Biochemist: The target is a flavin reductase from Micromonosporaceae: MAIRNSSAVDHAAVRPDWTCSCGDQRWPCPDARMLLLRTTDPCRLSTRAGDWMREAARDLSDVTPAELFERFLSWTRDCG

The starting binder is an antibody Fv: VH: QITLKESGPTLVKPTQTLTLTCTVSGFSLTSYSVHWIRQPPGKALEWLGVIGRADEKIYNAAFMSRLTITKDNSKNQVVLTMNNMDPVDTATYYCARDLLMSRRLDYWGQGTLVTVSS VL: DIQMTQSPSSLSASVGDRVTITCKASQDIYKYLAWYQQKPGKAPKLLIYDASKRATGVPDRFSGSGYGTDFTFTISSLQPEDIATYFCQQTRRETLTFGQGTKLEIK

Predicted structure:
Amino acid sequence: MAIRNSSAVDHAAVRPDWTCSCGDQRWPCPDARMLLLRTTDPCRLSTRAGDWMREAARDLSDVTPAELFERFLSWTRDCG
Amino acid sequence: QITLKESGPTLVKPTQTLTLTCTVSGFSLTSYSVHWIRQPPGKALEWLGVIGRADEKIYNAAFMSRLTITKDNSKNQVVLTMNNMDPVDTATYYCARDLLMSRRLDYWGQGTLVTVSS
Amino acid sequence: DIQMTQSPSSLSASVGDRVTITCKASQDIYKYLAWYQQKPGKAPKLLIYDASKRATGVPDRFSGSGYGTDFTFTISSLQPEDIATYFCQQTRRETLTFGQGTKLEIK
């Protein structure tokens, strides 16, 4: 993990605590969710979000499966 | 059983570099983040920066030009270095523990007063 | 940076009184607010996190509420040992910011 300045404009997950590179407490932050929804196919996004949730579960030992779902999947669109 | 203790000089002269060591016990620096916070006499708490469990560092922009935080996981030590001290930097300096970068500080050291004067 | 503004700056109350302190954030912090107690000459102690959750070992008389920008901290029945300065802290953004504090005294 490299030294990070606050106020970064990108919205990447910063491991191991999964904060946002923009400085928000949690990735995906509100802006990251908006960007992902605008730029990613719904089915692809749902698959990627499931993968992120699995990766995050390995890093975030105090977070329940329900909380992980709310954080990573609940805001994604149904893949119809 | 969880403790943090700040140690270092209590008096520094203007322009000198302050080095403070936070020694922790009862938890691992590979599992928790450690923040540095100061409190000028009679004033509000002021956050300086944090070093995360994977060595990631975030500094308050107001101080980042003269502030360095490092750690040694095997020695249970986190070190604050602050260059070019000025009398306005007189404050009690604390280290505090944080889980998962939640930014809630559940255990604090007792603090050490650092006076900056000629 | 997110500014945190507390009200009132100081407060006098009697033992047994209900005490209420408010905290306002300059931007939305959802539930990400903590409350601390600091007795004279001592380090702060975490009382409340995520706006309403009590930290381990914190008595029931301490509670918190709020969401968004407006938050309230309450001591339901003031005790003599509660003399302290209380302050809020937003935990949403990486640059931690604290309220200026509310000094609580017994009259």
């Amino acid at each position: 993990m490299a030294i990070r300045n606050s106020s970064a404009v990108d919205h990447a997950a910063v491991r191991p605590d999964w904060t946002c590179s923009c400085g928000d407490q949690r990735w995906p932050c509100p802006d990251a969710r908006m960007l992902l929804l605008r730029t990613t196919d719904p089915c692809r996004l749902s698959t990627r979000a499931g993968d992120w949730m699995r990766e995050a579960a390995r890093d975030l030992s105090d977070v329940t499966p329900a909380e992980l779902f709310e954080r990573f999947l609940s805001w994604t669109r149904d893949c119809g | 059983q969880i403790t943090l203790k700040e140690s270092g000089p209590t008096l520094v002269k203007p322009t000198q570099t302050l080095t403070l060591t936070c020694t922790v016990s009862g938890f691992s620096l590979t599992s928790y983040s450690v923040h540095w916070i100061r409190q000028p006499p009679g004033k509000a708490l002021e956050w300086l920066g944090v070093i995360g469990r994977a060595d990631e560092k975030i500094y308050n922009a107001a101080f980042m030009s003269r502030l360095t935080i490092t750690k040694d996981n095997s020695k249970n030590q986190v070190v604050l270095t602050m260059n070019n001290m000025d009398p306005v930097d007189t404050a009690t300096y604390y280290c505090a523990r944080d889980l998962l970068m939640s930014r809630r500080l559940d255990y604090w050291g007792q603090g050490t007063l650092v006076t900056v004067s000629s | 940076d997110i500014q945190m503004t507390q009200s009132p700056s100081s407060l006098s109350a009697s033992v047994g009184d209900r005490v209420t302190i408010t905290c306002k954030a300059s931007q939305d912090i959802y539930k990400y607010l903590a409350w601390y107690q600091q007795k004279p000459g001592k380090a702060p102690k975490l009382l409340i996190y995520d706006a309403s959750k009590r930290a381990t070992g914190v008595p029931d008389r301490f509670s918190g509420s709020g969401y968004g920008t407006d938050f309230t901290f309450t001591i339901s029945s003031l005790q003599p040992e509660d003399i302290a300065t209380y302050f809020c802290q937003q935990t949403r953004r990486e640059t931690l910011t604290f309220g200026q504090g509310t000094k609580l005294e017994i009259k």

Where does it sit?

Structural biologist: On a loop running from V14 to R26, with P30 and an acidic stretch from D59 to V63 nearby. Numbering is sequential along each chain; binder residues carry VH or VL, and unprefixed residues are the target's. All structures and binding outcomes here are computed, with no experiments behind them.

Biochemist: Call the best design so far the template. Does VH R53Y/VL T91S gain or lose affinity against it?

Structural biologist: VH R53 forms a salt bridge with D17 and hydrogen bonds to the P16 and D59 backbones; the VL T91 backbone bonds to Q25. The candidate loses much predicted affinity and has no reliable pose. I suspect the lost arginine, though the replacements aren't separated.

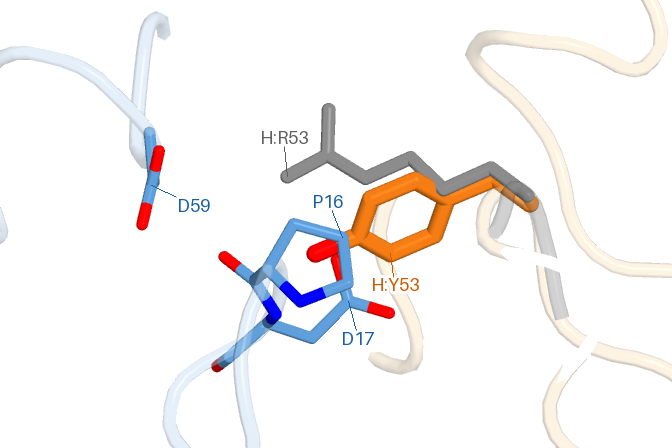
VH R53Y overlaid on the template's pose near P16, D17 and D59, with the old side chain gray, the new orange and target residues blue. In every panel, a dashed line is a polar contact in that particular model; the text counts only contacts that most of the models share.

Biochemist: Would ordering VH R53K/VH A54M give me a better binder?

Structural biologist: Both original residues rest against P16. No, a far worse one is predicted, with no convincing placement. Lysine keeps the charge but may miss arginine's hydrogen bonds; methionine could also contribute.

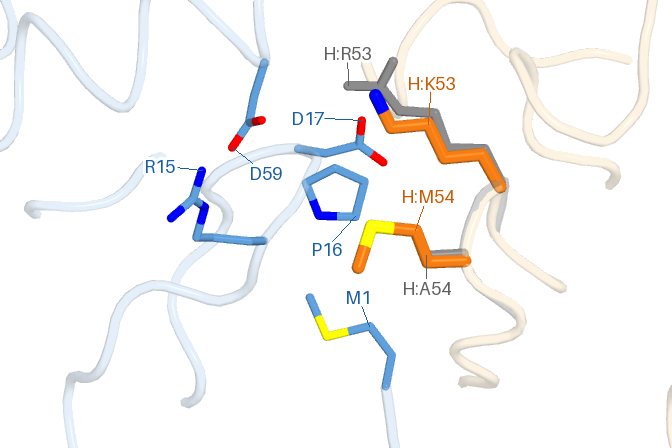
VH R53K/VH A54M overlaid on the template's pose near P16, D17 and D59.

Biochemist: Summarise the binding consequence of VH R103N.

Structural biologist: That arginine lies against Q25 and bonds to the G23 backbone. Predicted binding is sharply reduced, and the pose becomes uncertain. Asparagine probably gives up a hold on this loop that nothing else replaces.

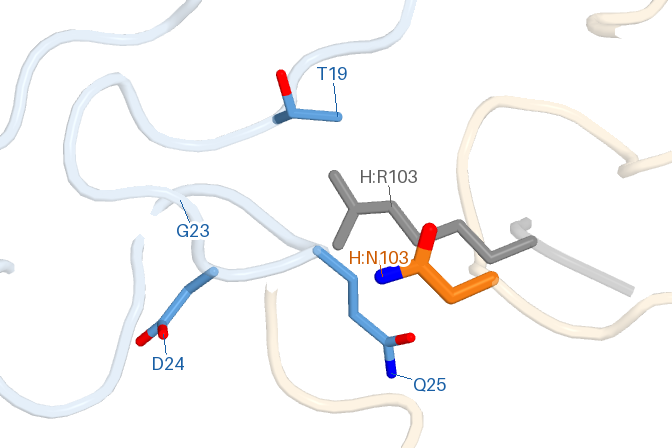
VH R103N beside G23, D24 and Q25.

Biochemist: Does VL E94V do anything to binding?

Structural biologist: The glutamate touches G23, and their backbones share a hydrogen bond. Yes, it strengthens predicted binding, making this the template. Valine keeps those contacts and adds T19 and Q25. The pose shifts, with the VL T91 backbone bonding to R26 instead of Q25. Removing a negative charge near D24 plausibly helps.

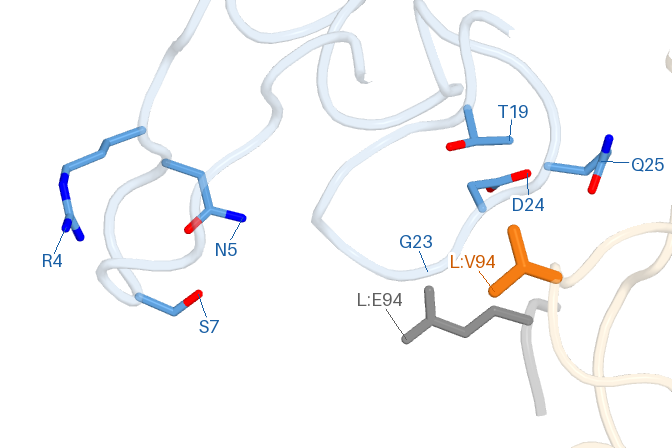
VL E94V beside T19, G23, D24 and Q25.

Biochemist: Does VH R103L/VL R93Y improve affinity?

Structural biologist: VH R103 now hydrogen-bonds to Q25, and VL R93 to the C22 and G23 backbones. No, predicted affinity drops. Leucine still touches Q25, and tyrosine lies against G23 and D24, but those hydrogen bonds disappear. Packing alone seems a poor substitute.

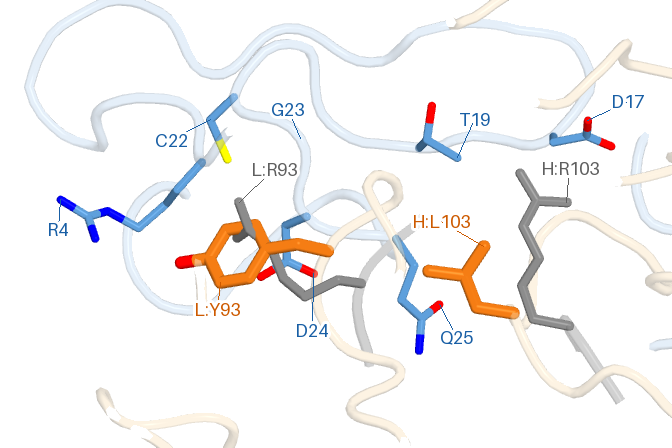
VH R103L/VL R93Y around C22, G23, D24 and Q25.

Biochemist: Does VH S102A/VL T91V gain or lose affinity?

Structural biologist: VH S102 only grazes R26, while VL T91 bonds to it through the backbone. Neither: predicted affinity is about the same, so the template stays. Both contacts persist, suggesting that neither hydroxyl matters much.

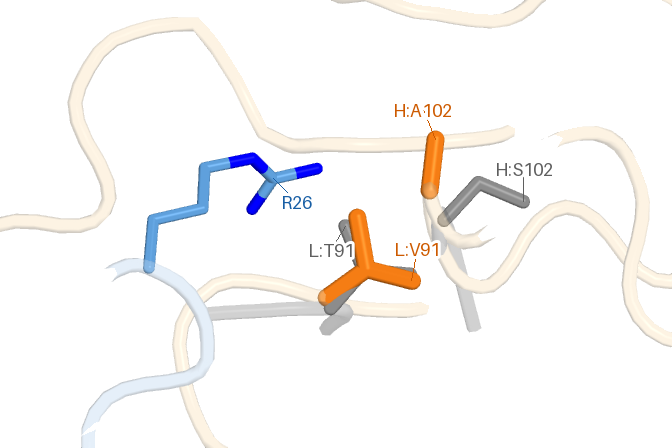
VH S102A/VL T91V beside R26.

Biochemist: Would VL T91E/VL R93G be a better binder?

Structural biologist: These positions supply that bond to R26 and the bonds to C22 and G23. No, it is predicted to be much worse, without a dependable pose. Glycine removes the arginine side chain and glutamate adds negative charge near an acidic loop; either could be responsible.

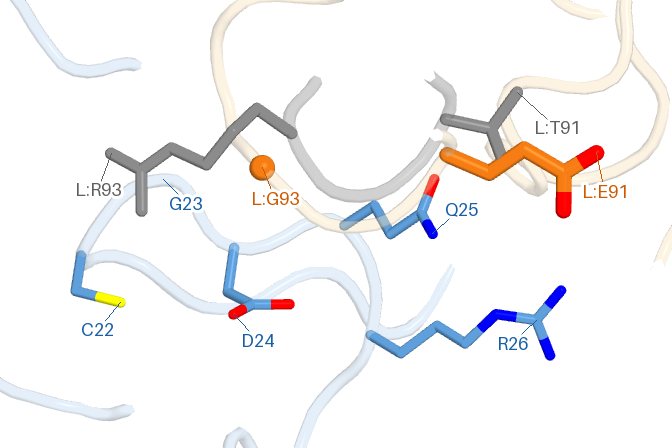
VL T91E/VL R93G along C22 to R26.

Biochemist: What is the consequence of VH R53H/VL V94Y?

Structural biologist: VH R53 links P16, D17 and D59, while VL V94 nestles among T19, G23 and Q25. Modelled binding is greatly reduced, and no clear pose emerges. Histidine lacks arginine's reach and dependable charge, and tyrosine may crowd the loop.

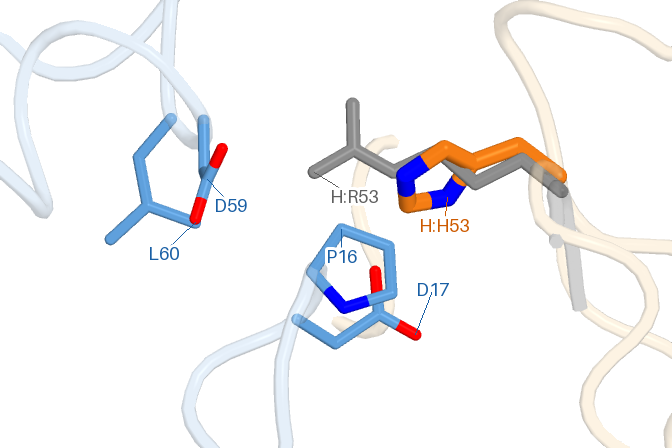
VH R53H overlaid on the template's pose near P16, D17, D59 and L60.

Biochemist: Does VL R92T/VL V94N affect binding at all?

Structural biologist: VL R92 forms a salt bridge with D24 and pairs backbones with Q25; VL V94 pairs backbones with G23. Yes, it weakens predicted binding severely, leaving the new contacts uncertain. Losing the salt bridge is a plausible cause, though this pair cannot establish that.

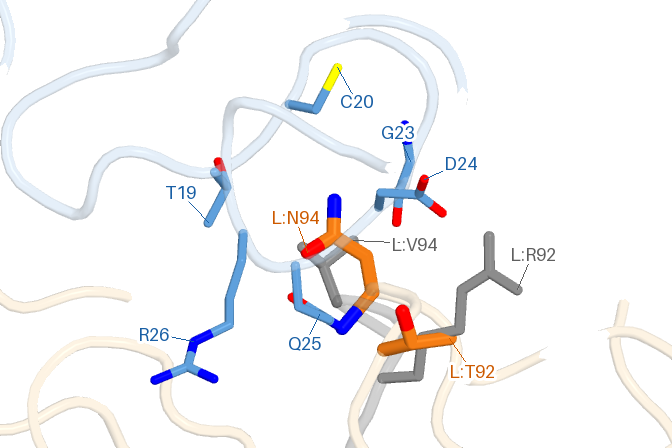
VL R92T/VL V94N near T19, G23, D24 and Q25.

Biochemist: Could you tell me whether VL Y32S/VL R93K improves affinity?

Structural biologist: VL Y32 leans on R26, and VL R93 bonds to the C22 and G23 backbones. No, computed affinity drops steeply, with no trustworthy pose. Serine cannot offer an aromatic face, and lysine may not reproduce arginine's bonding geometry.

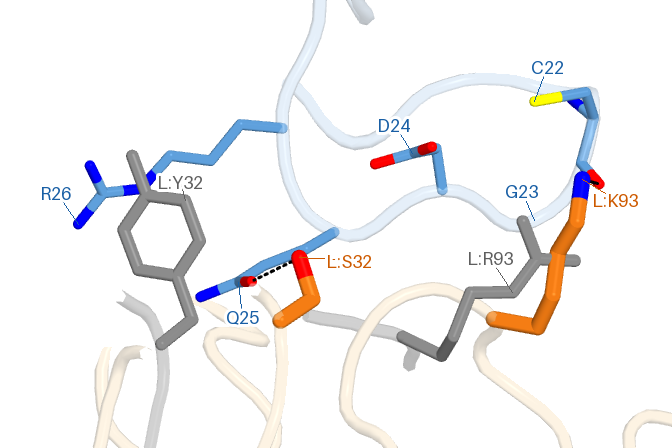
VL Y32S/VL R93K along C22 to R26.

Biochemist: Does VH R53M/VL V94T gain or lose affinity?

Structural biologist: The arginine holds P16, D17 and D59; the valine touches T19, G23 and Q25. It loses heavily in the prediction and cannot be placed reliably. Threonine is shaped much like valine, so I suspect methionine, which cannot make the salt bridge.

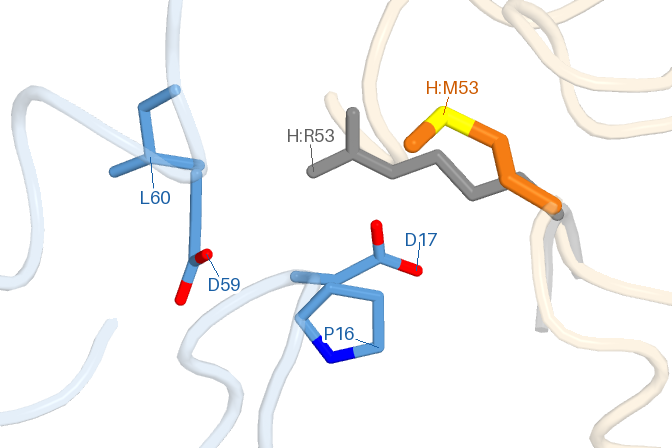
VH R53M overlaid on the template's pose near P16, D17, D59 and L60.

Biochemist: Would ordering VH G52F/VH M101S give me a better binder?

Structural biologist: VH G52 makes no consistent contact, and VH M101 lies against D17 and L60. Yes, a better one is predicted, and it becomes the template. Phenylalanine covers D17 and T19, while serine touches D62 and V63 and bonds to D62 through its backbone. The ring probably fills unused space, but either replacement could drive the gain.

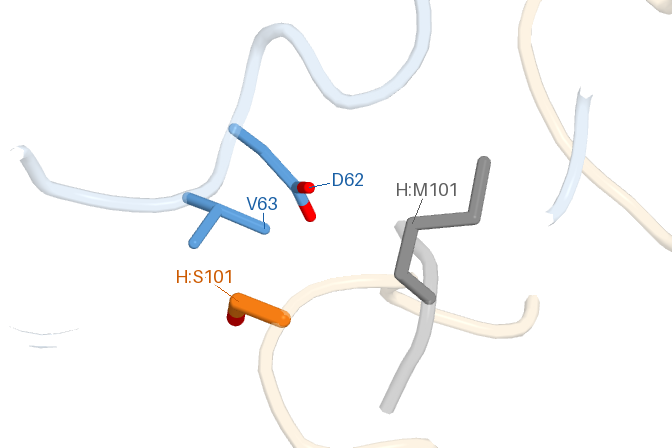
VH M101S near D62 and V63, with the previous binder overlaid on the new pose.

Biochemist: Summarise what VH A54I does.

Structural biologist: The alanine touches P16. Predicted binding is reduced. Isoleucine also touches P16, but the pose shifts. The contacts don't explain the loss, though branching close to the backbone may be awkward here.

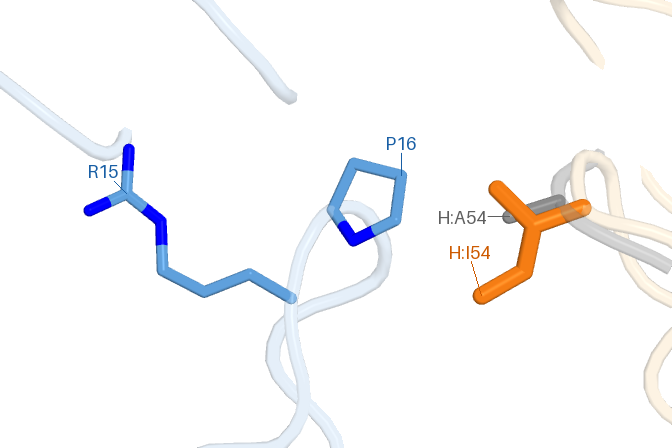
VH A54I beside R15 and P16.

Biochemist: Does VH E56R do anything to binding?

Structural biologist: The glutamate merely brushes V14. Yes, it strengthens modelled binding and is carried forward. Arginine settles against V14 and hydrogen-bonds to T19. Positive charge probably also suits the neighbourhood of D17.

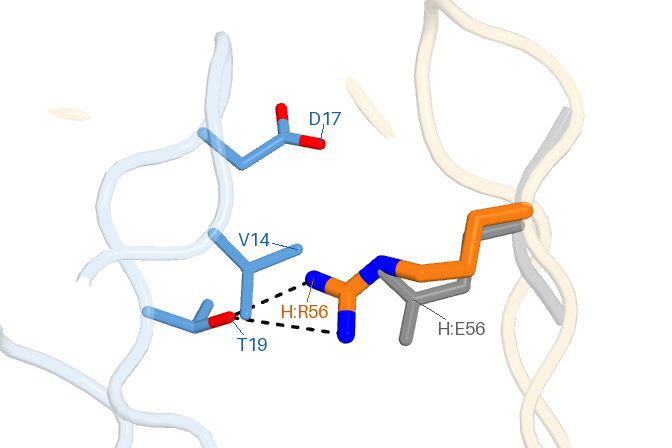
VH E56R beside V14, D17 and T19.

Biochemist: Does VH A54F improve affinity?

Structural biologist: The alanine still rests on P16. No, predicted affinity is roughly steady, and the template keeps alanine. Phenylalanine retains the P16 contact, while VH L100 loses touch with D62 and VL V94 stops packing against G23. Size alone therefore seems not to explain the isoleucine result.

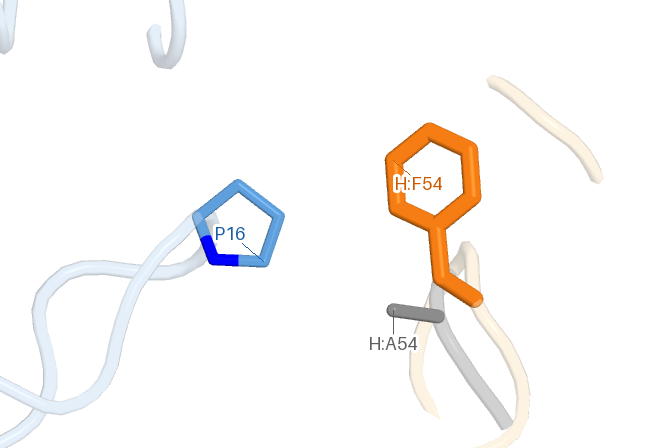
VH A54F beside P16.

Biochemist: Does VH D98Q/VH R103G gain or lose affinity?

Structural biologist: VH D98 has no lasting target contact, and VH R103 lies against Q25 and R26. It gains predicted affinity and becomes the template. Glutamine hydrogen-bonds to Q25, which glycine hardly reaches, and VH Y32 gains a bond to D62. Glutamine may take over the hold on Q25, which would explain why the arginine can go here, but neither replacement appears alone.

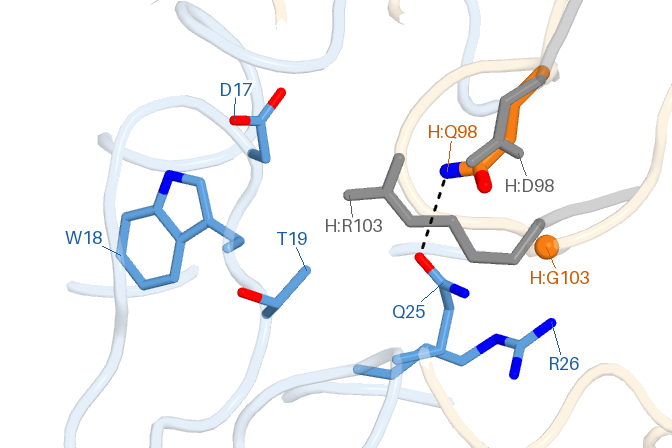
VH D98Q/VH R103G near D17, T19, Q25 and R26.

Biochemist: Would VL V94N by itself give me a better binder?

Structural biologist: Valine contacts T19, G23 and Q25. No, an equivalent one is predicted, so valine stays. Asparagine keeps the T19 contact and backbone pairing, and adds hydrogen bonds to G23 and Q25, apparently trading packing for polar contacts. That points toward VL R92T in the earlier pair, although the template has since changed.

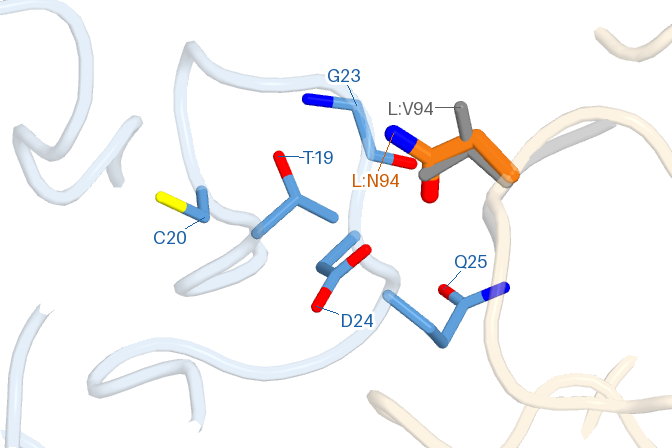
VL V94N beside T19, G23 and Q25.

Biochemist: What is the binding consequence of VH F52R/VH R53K?

Structural biologist: VH F52 covers D17 and T19; VH R53 bridges to D17 and bonds to the P16 and D59 backbones. Predicted binding is reduced. The new arginine takes up a salt bridge with D17 and bonds to Q25, but lysine only touches P16. Moving the bridge apparently cannot make up for the lost backbone bonds and aromatic packing.

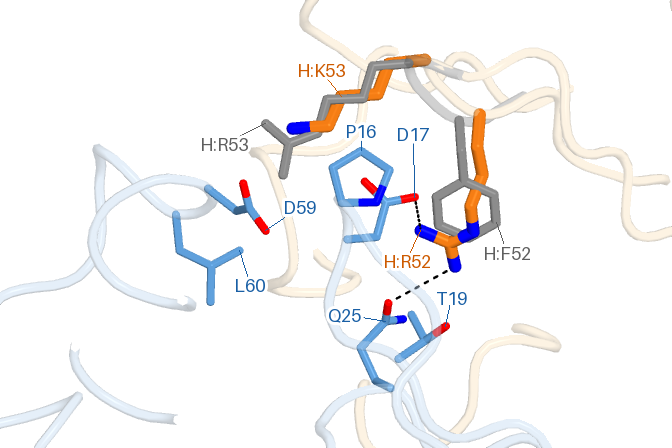
VH F52R/VH R53K near P16, D17, T19, Q25 and D59.

Biochemist: Which design ranks best overall?

Structural biologist: The one carrying VH G52F/VH E56R/VH D98Q/VH M101S/VH R103G/VL E94V. It has a confidently modelled interface and is predicted to bind far better than the start: VH: QITLKESGPTLVKPTQTLTLTCTVSGFSLTSYSVHWIRQPPGKALEWLGVIFRADRKIYNAAFMSRLTITKDNSKNQVVLTMNNMDPVDTATYYCARQLLSSGRLDYWGQGTLVTVSS VL: DIQMTQSPSSLSASVGDRVTITCKASQDIYKYLAWYQQKPGKAPKLLIYDASKRATGVPDRFSGSGYGTDFTFTISSLQPEDIATYFCQQTRRVTLTFGQGTKLEIK

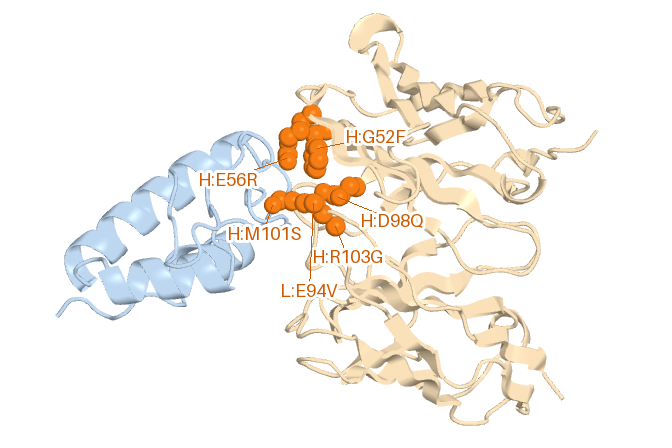
The whole final complex, with the target pale blue, the binder pale orange and side chains that differ from the start as orange spheres.

Biochemist: So what does this target want from a binder?

Structural biologist: The predictions favor arginines facing its loop aspartates. VH R53 pairs with D17 while bonding to the target backbone, and every candidate replacing it fares worse, though always with a second replacement. VH R56 also reaches D17 in the final model. VL R92 and VL R93 serve D24, and the evidence for keeping them likewise comes from paired replacements.

Around those charges, the favored design puts aromatic rings at VH 52, over D17 and T19, and at VL 32, against R26. VL 94 suits a compact, uncharged side chain, valine or asparagine, with its backbone paired to G23. Q25 is served by glutamine at VH 98 together with glycine at VH 103, while VH Y32, VH L99, VH L100 and a small serine at VH 101 cover L60 and D62.

The predictions argue against glutamate at VH 56 or VL 94, isoleucine at VH 54, and removing VH R103 without giving Q25 another partner. They also discourage treating lysine as interchangeable with an arginine that bonds to the target's backbone.